The binder covers a mixed surface on a nuclear transport factor 2 family protein from Actinomycetes: a helical stretch bearing arginines, strands rich in hydrophobic side chains, and neighbouring loops. The binder is an antibody Fv. Every structure and binding outcome described here is computed rather than measured.

Target: MSYADLIHRFIDAINDTDAVRRRATIEEILTPDCTYTDPEIAVEGHDALDRAFAALQQRIPPGFRFGLTAPVDAHHHQARFFWRFGDPEAGTPAATGSDVAVFADGRIRHLYAFFDAANS

Starting design: VH: QITLKESGPTLVKPTQTLTLTCTFSGFSLSRPYVELSWIRQPPGKALEWLASIFSGISISYNPSLKSRLTVTKDTSKNQVVLTMTNMDPVDTATYYCARGNVLAIDYWGQGTLVTVSS VL: DIQMTQSPSSLSTSVGDRVTITCRASQDINKQLAWYQQKPGKAPKLLIYDATTLQSGVASRFSGSGSGTDFTFTISSLQPEDVATYFCQQVYTKYWTFGQGTKLEIK

In silico complex, binder last:
Amino acid sequence: MSYADLIHRFIDAINDTDAVRRRATIEEILTPDCTYTDPEIAVEGHDALDRAFAALQQRIPPGFRFGLTAPVDAHHHQARFFWRFGDPEAGTPAATGSDVAVFADGRIRHLYAFFDAANS
Amino acid sequence: QITLKESGPTLVKPTQTLTLTCTFSGFSLSRPYVELSWIRQPPGKALEWLASIFSGISISYNPSLKSRLTVTKDTSKNQVVLTMTNMDPVDTATYYCARGNVLAIDYWGQGTLVTVSS
Amino acid sequence: DIQMTQSPSSLSTSVGDRVTITCRASQDINKQLAWYQQKPGKAPKLLIYDATTLQSGVASRFSGSGSGTDFTFTISSLQPEDVATYFCQQVYTKYWTFGQGTKLEIK
Repeated sequence: MSYADLIHRFIDAINDTDAVRRRATIEEILTPDCTYTDPEIAVEGHDALDRAFAALQQRIPPGFRFGLTAPVDAHHHQARFFWRFGDPEAGTPAATGSDVAVFADGRIRHLYAFFDAANS
Repeated sequence: QITLKESGPTLVKPTQTLTLTCTFSGFSLSRPYVELSWIRQPPGKALEWLASIFSGISISYNPSLKSRLTVTKDTSKNQVVLTMTNMDPVDTATYYCARGNVLAIDYWGQGTLVTVSS
Repeated sequence: DIQMTQSPSSLSTSVGDRVTITCRASQDINKQLAWYQQKPGKAPKLLIYDATTLQSGVASRFSGSGSGTDFTFTISSLQPEDVATYFCQQVYTKYWTFGQGTKLEIK
């Protein structure tokens, strides 16, 4: 599975409302010691990440999703990707941002996320 | 730096409608995981969650109070407004505006005491 | 709704003592629990989230443990500034509920 494939699967997982399928994807694509950090949350491991995704899914409106806005940019053992959050049919997303992913053992080990400023 | 401040009346009569405003700064309401909440605490009693607005778009209410609560926002003023109808003396409490993520509440306003009496 | 029950309701102990407070959920909430400190006349302050993770800037004498239905909050060595009421909160559902609080005093 390429690094780009892993990132696409990660986006599928954060959007996945099926708890069993989401957990299986998390375990397949992320290392057991994975970390995820953004401006709002910081979590470590499969359990904590899955709990954060589940909590997100309880709150977002139907049809709101994360989506990649450009091809994944990967080299060596890292990648950078850009995303939007919102209704895919709306012209303007609710949020946009970018992540850096660090890979180990054919899986995602670390994710560092930044949100774009709207009008700070 | 993130700040939140509650404003509104401190004395309300039974049956009246309470309107409280939370004015916030230092963050965008539209970020994923951002959750602005109204929480109250009767004197000497437990905290009670009232309502939340998630990412500036999804509103949730405490089911036991849902018929009495309305949350609205004014993004041009960085404000979220709570309206609570048919106030009763048991609703006397300190009302907090708070910000957090789906894991916890990490920023609280100072709170405003609302007394409901004749 | 998910009920959170704390024990004890109040506790009086000495500076330097180990303090233990428990919180029980009426159903399995995984590790989706936070602990707060509230000093008289003040808003709560977040100490611990996700049952065990210390919030940034919080003293290392505070800790949390547990999962499922039974959770423990510990102060390893009580300090004078720790006089407060302590609350747990479940975040398992978006319909948050809080424990009734434990009032901690110094003898």

Binder residues carry H: for the heavy chain or L: for the light chain, and target residues have no prefix. Numbering runs sequentially along each chain and follows no antibody scheme.

## Alanine at H:58

What happens with S to A at position H:58, in CDR-H2? Predicted affinity hardly moves, and the starting design remains the running best. Serine hydrogen-bonds to the backbone of R59 and rests against P61. Alanine keeps only the P61 contact, which suggests that the hydrogen bond is dispensable.

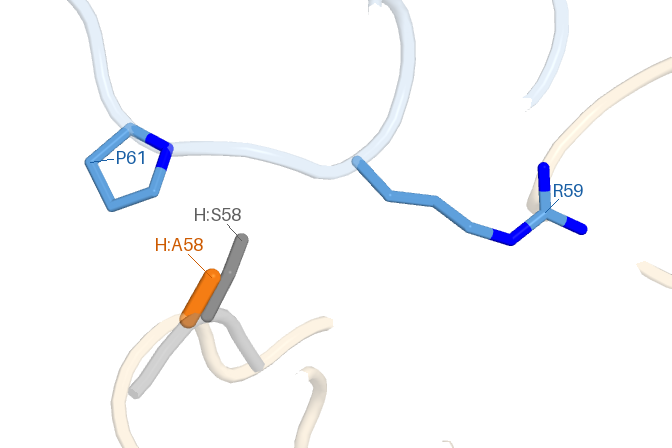
S to A at position H:58 beside R59 and P61, with the old side chain gray, the new one orange and target residues blue. These views use one predicted model apiece and draw its polar contacts as dashes; the discussion ignores those that don't recur across predictions.

## Leucine at H:58

And S to L at the same position? Predicted binding is weaker, so serine stays. Leucine lies against R59, giving up both the hydrogen bond and P61. Since alanine loses that bond harmlessly, the likelier problem is fitting a bulky side chain beside P61.

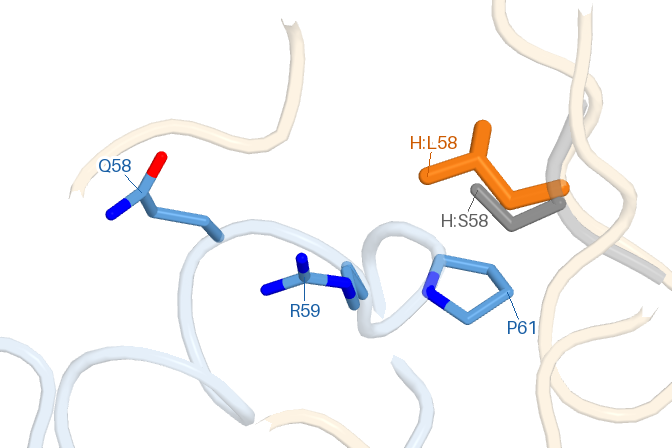
S to L at position H:58, with Q58, R59 and P61.

## Phenylalanine at H:33

What does Y to F at position H:33, in CDR-H1, do? Predicted affinity increases, and this candidate becomes the running best. Both rings contact I41 and L56, so the contacts alone do not explain the gain. Plausibly, these nonpolar surroundings favor a ring with no hydroxyl to strip of water.

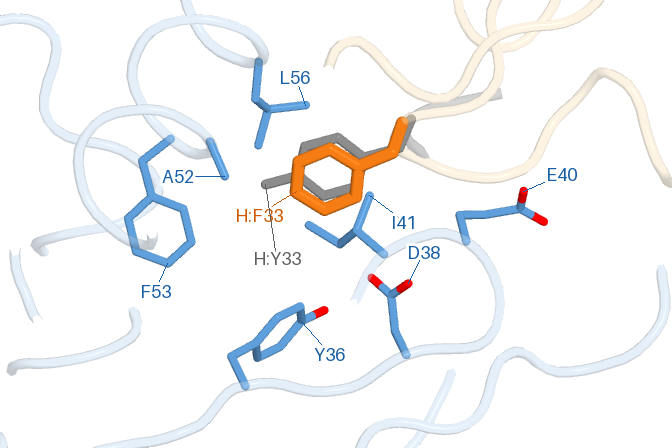
Y to F at position H:33, with target residues including I41, F53 and L56.

## Aspartate at L:32

How does Q to D at position L:32, in CDR-L1, fare? It scores about level with the running best and is set aside. Glutamine's packing against R51 gives way to a salt bridge, while neighbouring L:K31 loses contact with that arginine. The new charge pair may merely repay the lost packing.

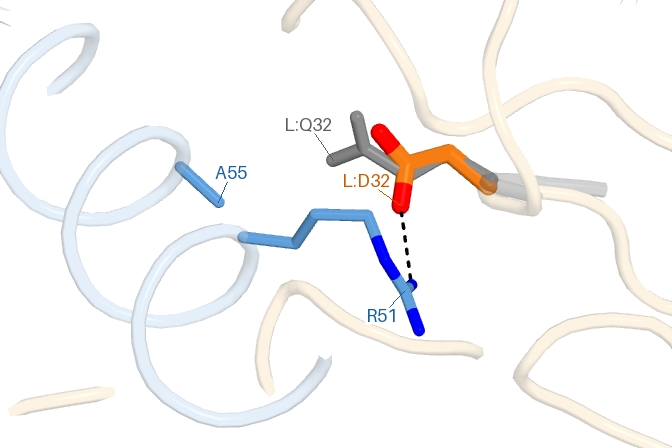
Q to D at position L:32, with R51 and A55.

## Tryptophan at H:103

What should we expect from L to W at position H:103, in CDR-H3? Predicted binding is essentially unchanged, and leucine stays. Leucine touches I41 and A52, and the larger tryptophan also reaches V43, A48 and R51. However, H:E35 and H:V102 stop packing against R59, which may cancel the benefit.

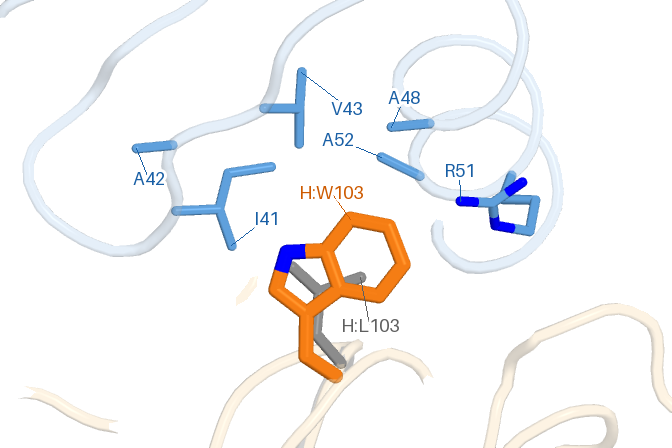
L to W at position H:103, with I41, V43, A48, R51 and A52.

## Positions H:26, L:32 and L:92

What comes of combining G to A at position H:26, Q to A at position L:32 and Y to H at position L:92? Predicted affinity rises, and all three mutations join the running best.

H:26 has no lasting target contact either way. L:A32 only grazes R51, where glutamine packed, and L:H92 keeps tyrosine's backbone hydrogen bond to Q58. Nearby, L:N30 gains a hydrogen bond to D47, L:K94 gains one to the backbone of Q58, and the positive charge of L:K31 no longer crowds R51. These changes may outweigh some lost heavy-chain packing, but no single mutation can take the credit.

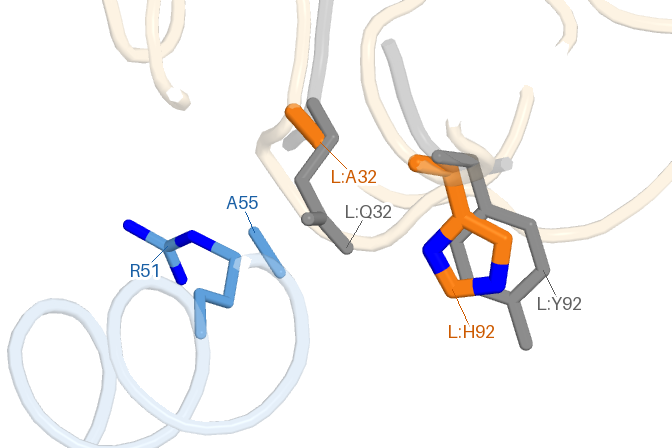
Q to A at position L:32 and Y to H at position L:92, with R51 and A55.

## Positions H:31, H:101 and L:50

What about R to G at position H:31, N to F at position H:101 and D to Y at position L:50? Predicted affinity falls sharply, and none is kept.

The salt bridges from H:R31 to E40 and from L:D50 to R51 vanish, as does the hydrogen bond from H:N101 to the backbone of E40. The antibody docks differently, with H:F101 against R59 and L:Y50 against F64 and D87. The lost polar contacts probably help set its orientation, though their separate roles are unresolved.

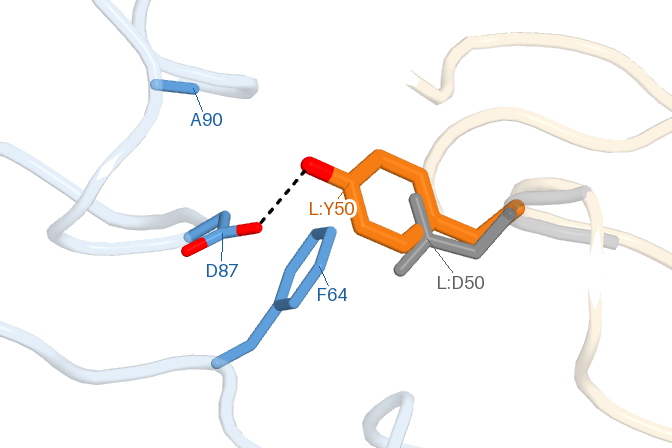
D to Y at position L:50, with the old binder laid onto the new pose near F64, D87 and A90.

## Tyrosine at L:30

Where does N to Y at position L:30, in CDR-L1, lead? The candidate is expected to be a weaker binder and is dropped. Asparagine hydrogen-bonds to D47 and R51 and lies against the arginine, whereas tyrosine merely brushes R51. A compact amide seems to suit this charged pair better than a long ring.

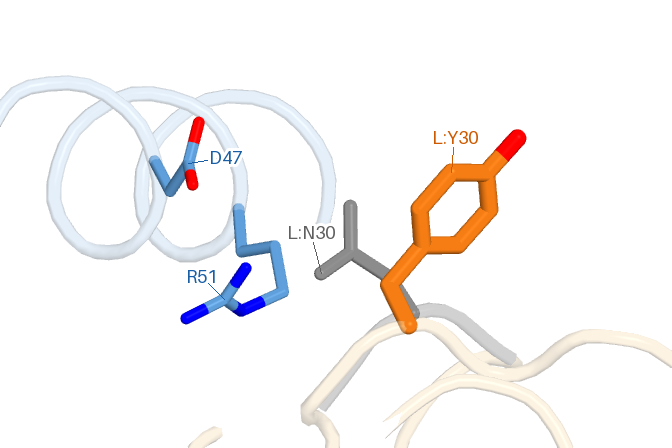
N to Y at position L:30, with D47 and R51.

## Threonine at H:54

How does F to T at position H:54, in CDR-H2, turn out? Predicted affinity decreases, so phenylalanine stays. Its ring spans L56 and R59, while threonine reaches only R59. Losing hydrophobic cover over L56 is a likely cause, although contacts also shift elsewhere.

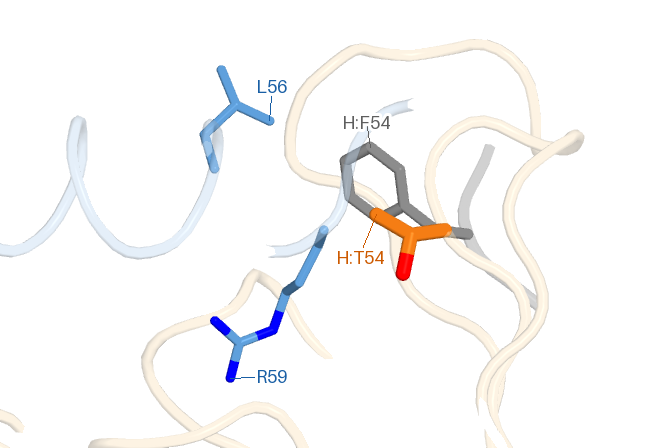
F to T at position H:54, with L56 and R59.

## Isoleucine at H:29

What follows from L to I at position H:29? Predicted binding is stronger, making this the running best. Neither residue holds a steady contact with the target, but H:F33 now reaches A95 and H:N101 packs against E40. The effect is presumably indirect, with the differently branched side chain adjusting how CDR-H1 sits.

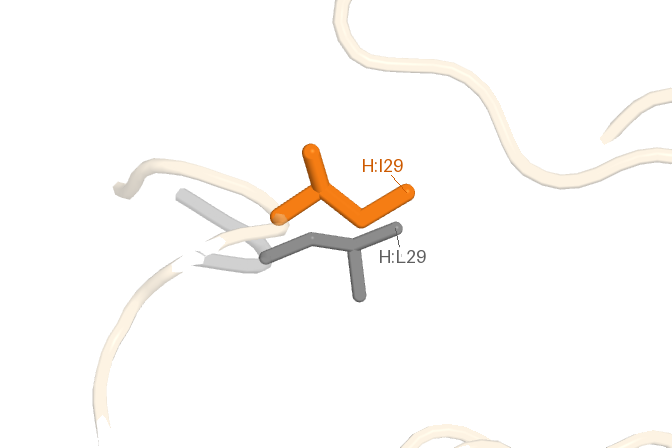
L to I at position H:29, with no target residue close enough to draw.

## Tyrosine at H:99

How does R to Y at position H:99, in CDR-H3, compare? Predicted affinity holds about steady, and arginine is retained. Its salt bridge with E40 becomes a hydrogen bond from tyrosine, while H:I57 shifts from F64 to F85. A neutral donor apparently serves E40 about as well from this position.

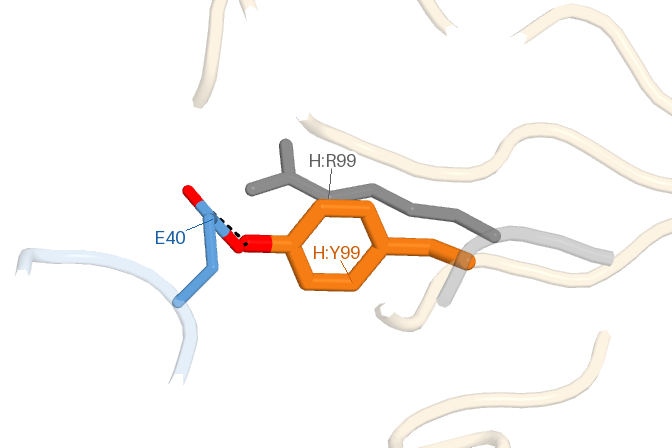
R to Y at position H:99, with E40.

## Positions H:26, H:33 and L:32

What if A to G at position H:26, F to Y at position H:33 and A to Q at position L:32 restore those starting residues? The candidate scores below the running best, which stands.

By now H:F33 nestles among L56, F66, W83, F85, A95 and F115, and tyrosine loses W83, F85 and A95. L:Q32 packs against R51 and hydrogen-bonds to its backbone, but the charge of L:K31 again approaches R51. H:26 still makes no steady contact. The result agrees with the earlier preference for phenylalanine without isolating it.

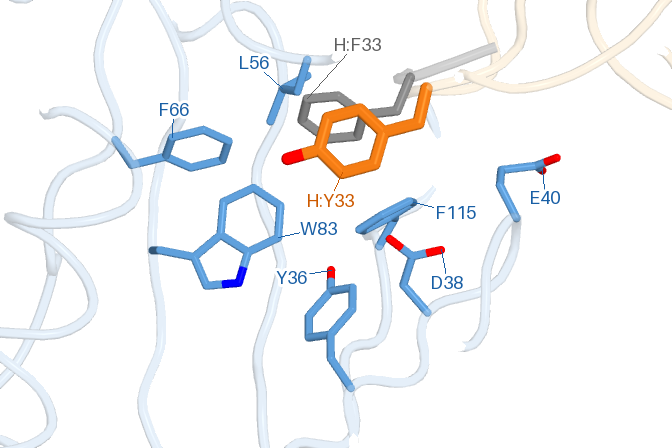
F to Y at position H:33, with target residues including L56, F66, W83 and F115.

## Positions H:32, H:58 and L:93

What is the effect of P to W at position H:32, S to D at position H:58 and T to H at position L:93? Predicted affinity falls, and the running best is unchanged.

Proline touches A95 and F115, whereas tryptophan leaves F115, lies against A94 and A95, and hydrogen-bonds to the backbone of A94. H:D58 loses P61 and the hydrogen bond to R59, and L:93 only skims Q58 either way. Either heavy-chain mutation could plausibly be responsible.

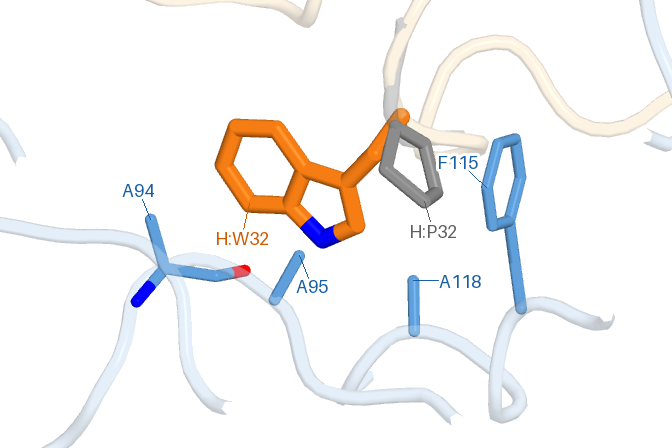
P to W at position H:32, with A94, A95, F115 and A118.

## Positions H:32, H:54 and H:58

And P to L at position H:32, together with F to L at position H:54 and S to D at position H:58? This candidate is expected to be a weaker binder and is not carried forward.

H:L32 keeps proline's partners and adds A118. However, H:L54 loses L56, H:D58 touches P61 without bonding to R59, and H:F33 loses F66 and W83. The loss of L56 echoes threonine at H:54, but the blame cannot be apportioned.

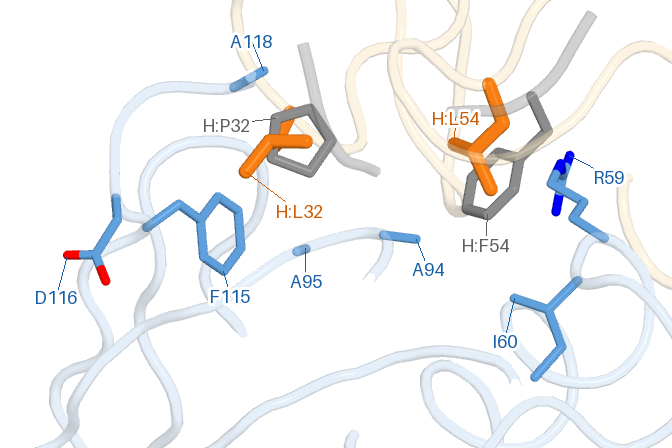
P to L at position H:32 and F to L at position H:54, with R59, A95, F115 and A118.

## What the target asks of a binder

The best design overall is the candidate that introduces H:I29, which also carries H:A26, H:F33, L:A32 and L:H92. Its predicted binding is far stronger than that of the starting design, and its interface is modelled with confidence.

Final design: VH: QITLKESGPTLVKPTQTLTLTCTFSAFSISRPFVELSWIRQPPGKALEWLASIFSGISISYNPSLKSRLTVTKDTSKNQVVLTMTNMDPVDTATYYCARGNVLAIDYWGQGTLVTVSS VL: DIQMTQSPSSLSTSVGDRVTITCRASQDINKALAWYQQKPGKAPKLLIYDATTLQSGVASRFSGSGSGTDFTFTISSLQPEDVATYFCQQVHTKYWTFGQGTKLEIK

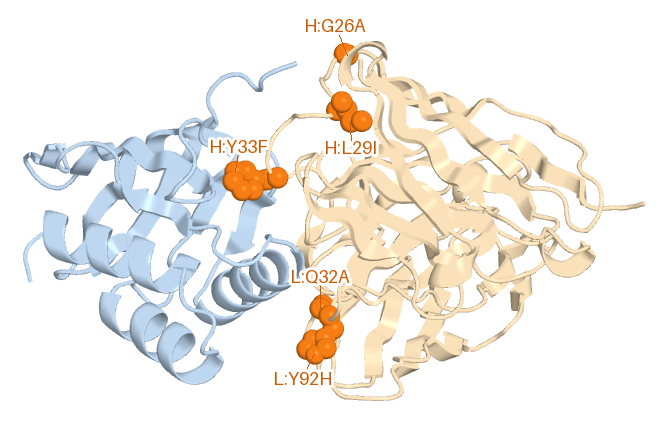
The final complex, with the target pale blue, the binder pale orange and side chains that differ from the start as orange spheres.

The predictions favor a hydrophobic centre, with phenylalanine at H:33 among the target's aromatic residues and another at H:54 across L56 and R59. Isoleucine at H:29 appears to help indirectly.

Around that centre, the favored design gives charged residues polar partners: H:R31, H:N101 and arginine or tyrosine at H:99 for E40, L:N30 and L:D50 for R51, and H:E35 for R59. The backbone of CDR-L3 holds Q58, and H:58 does best small, as serine or alanine. H:A26, L:A32 and L:H92 are supported only as a group.

The predictions argue against shrinking H:54, placing bulk at H:58 or L:30, and removing polar partners of E40 and R51 together. An extra salt bridge or a broader contact does not by itself raise predicted affinity.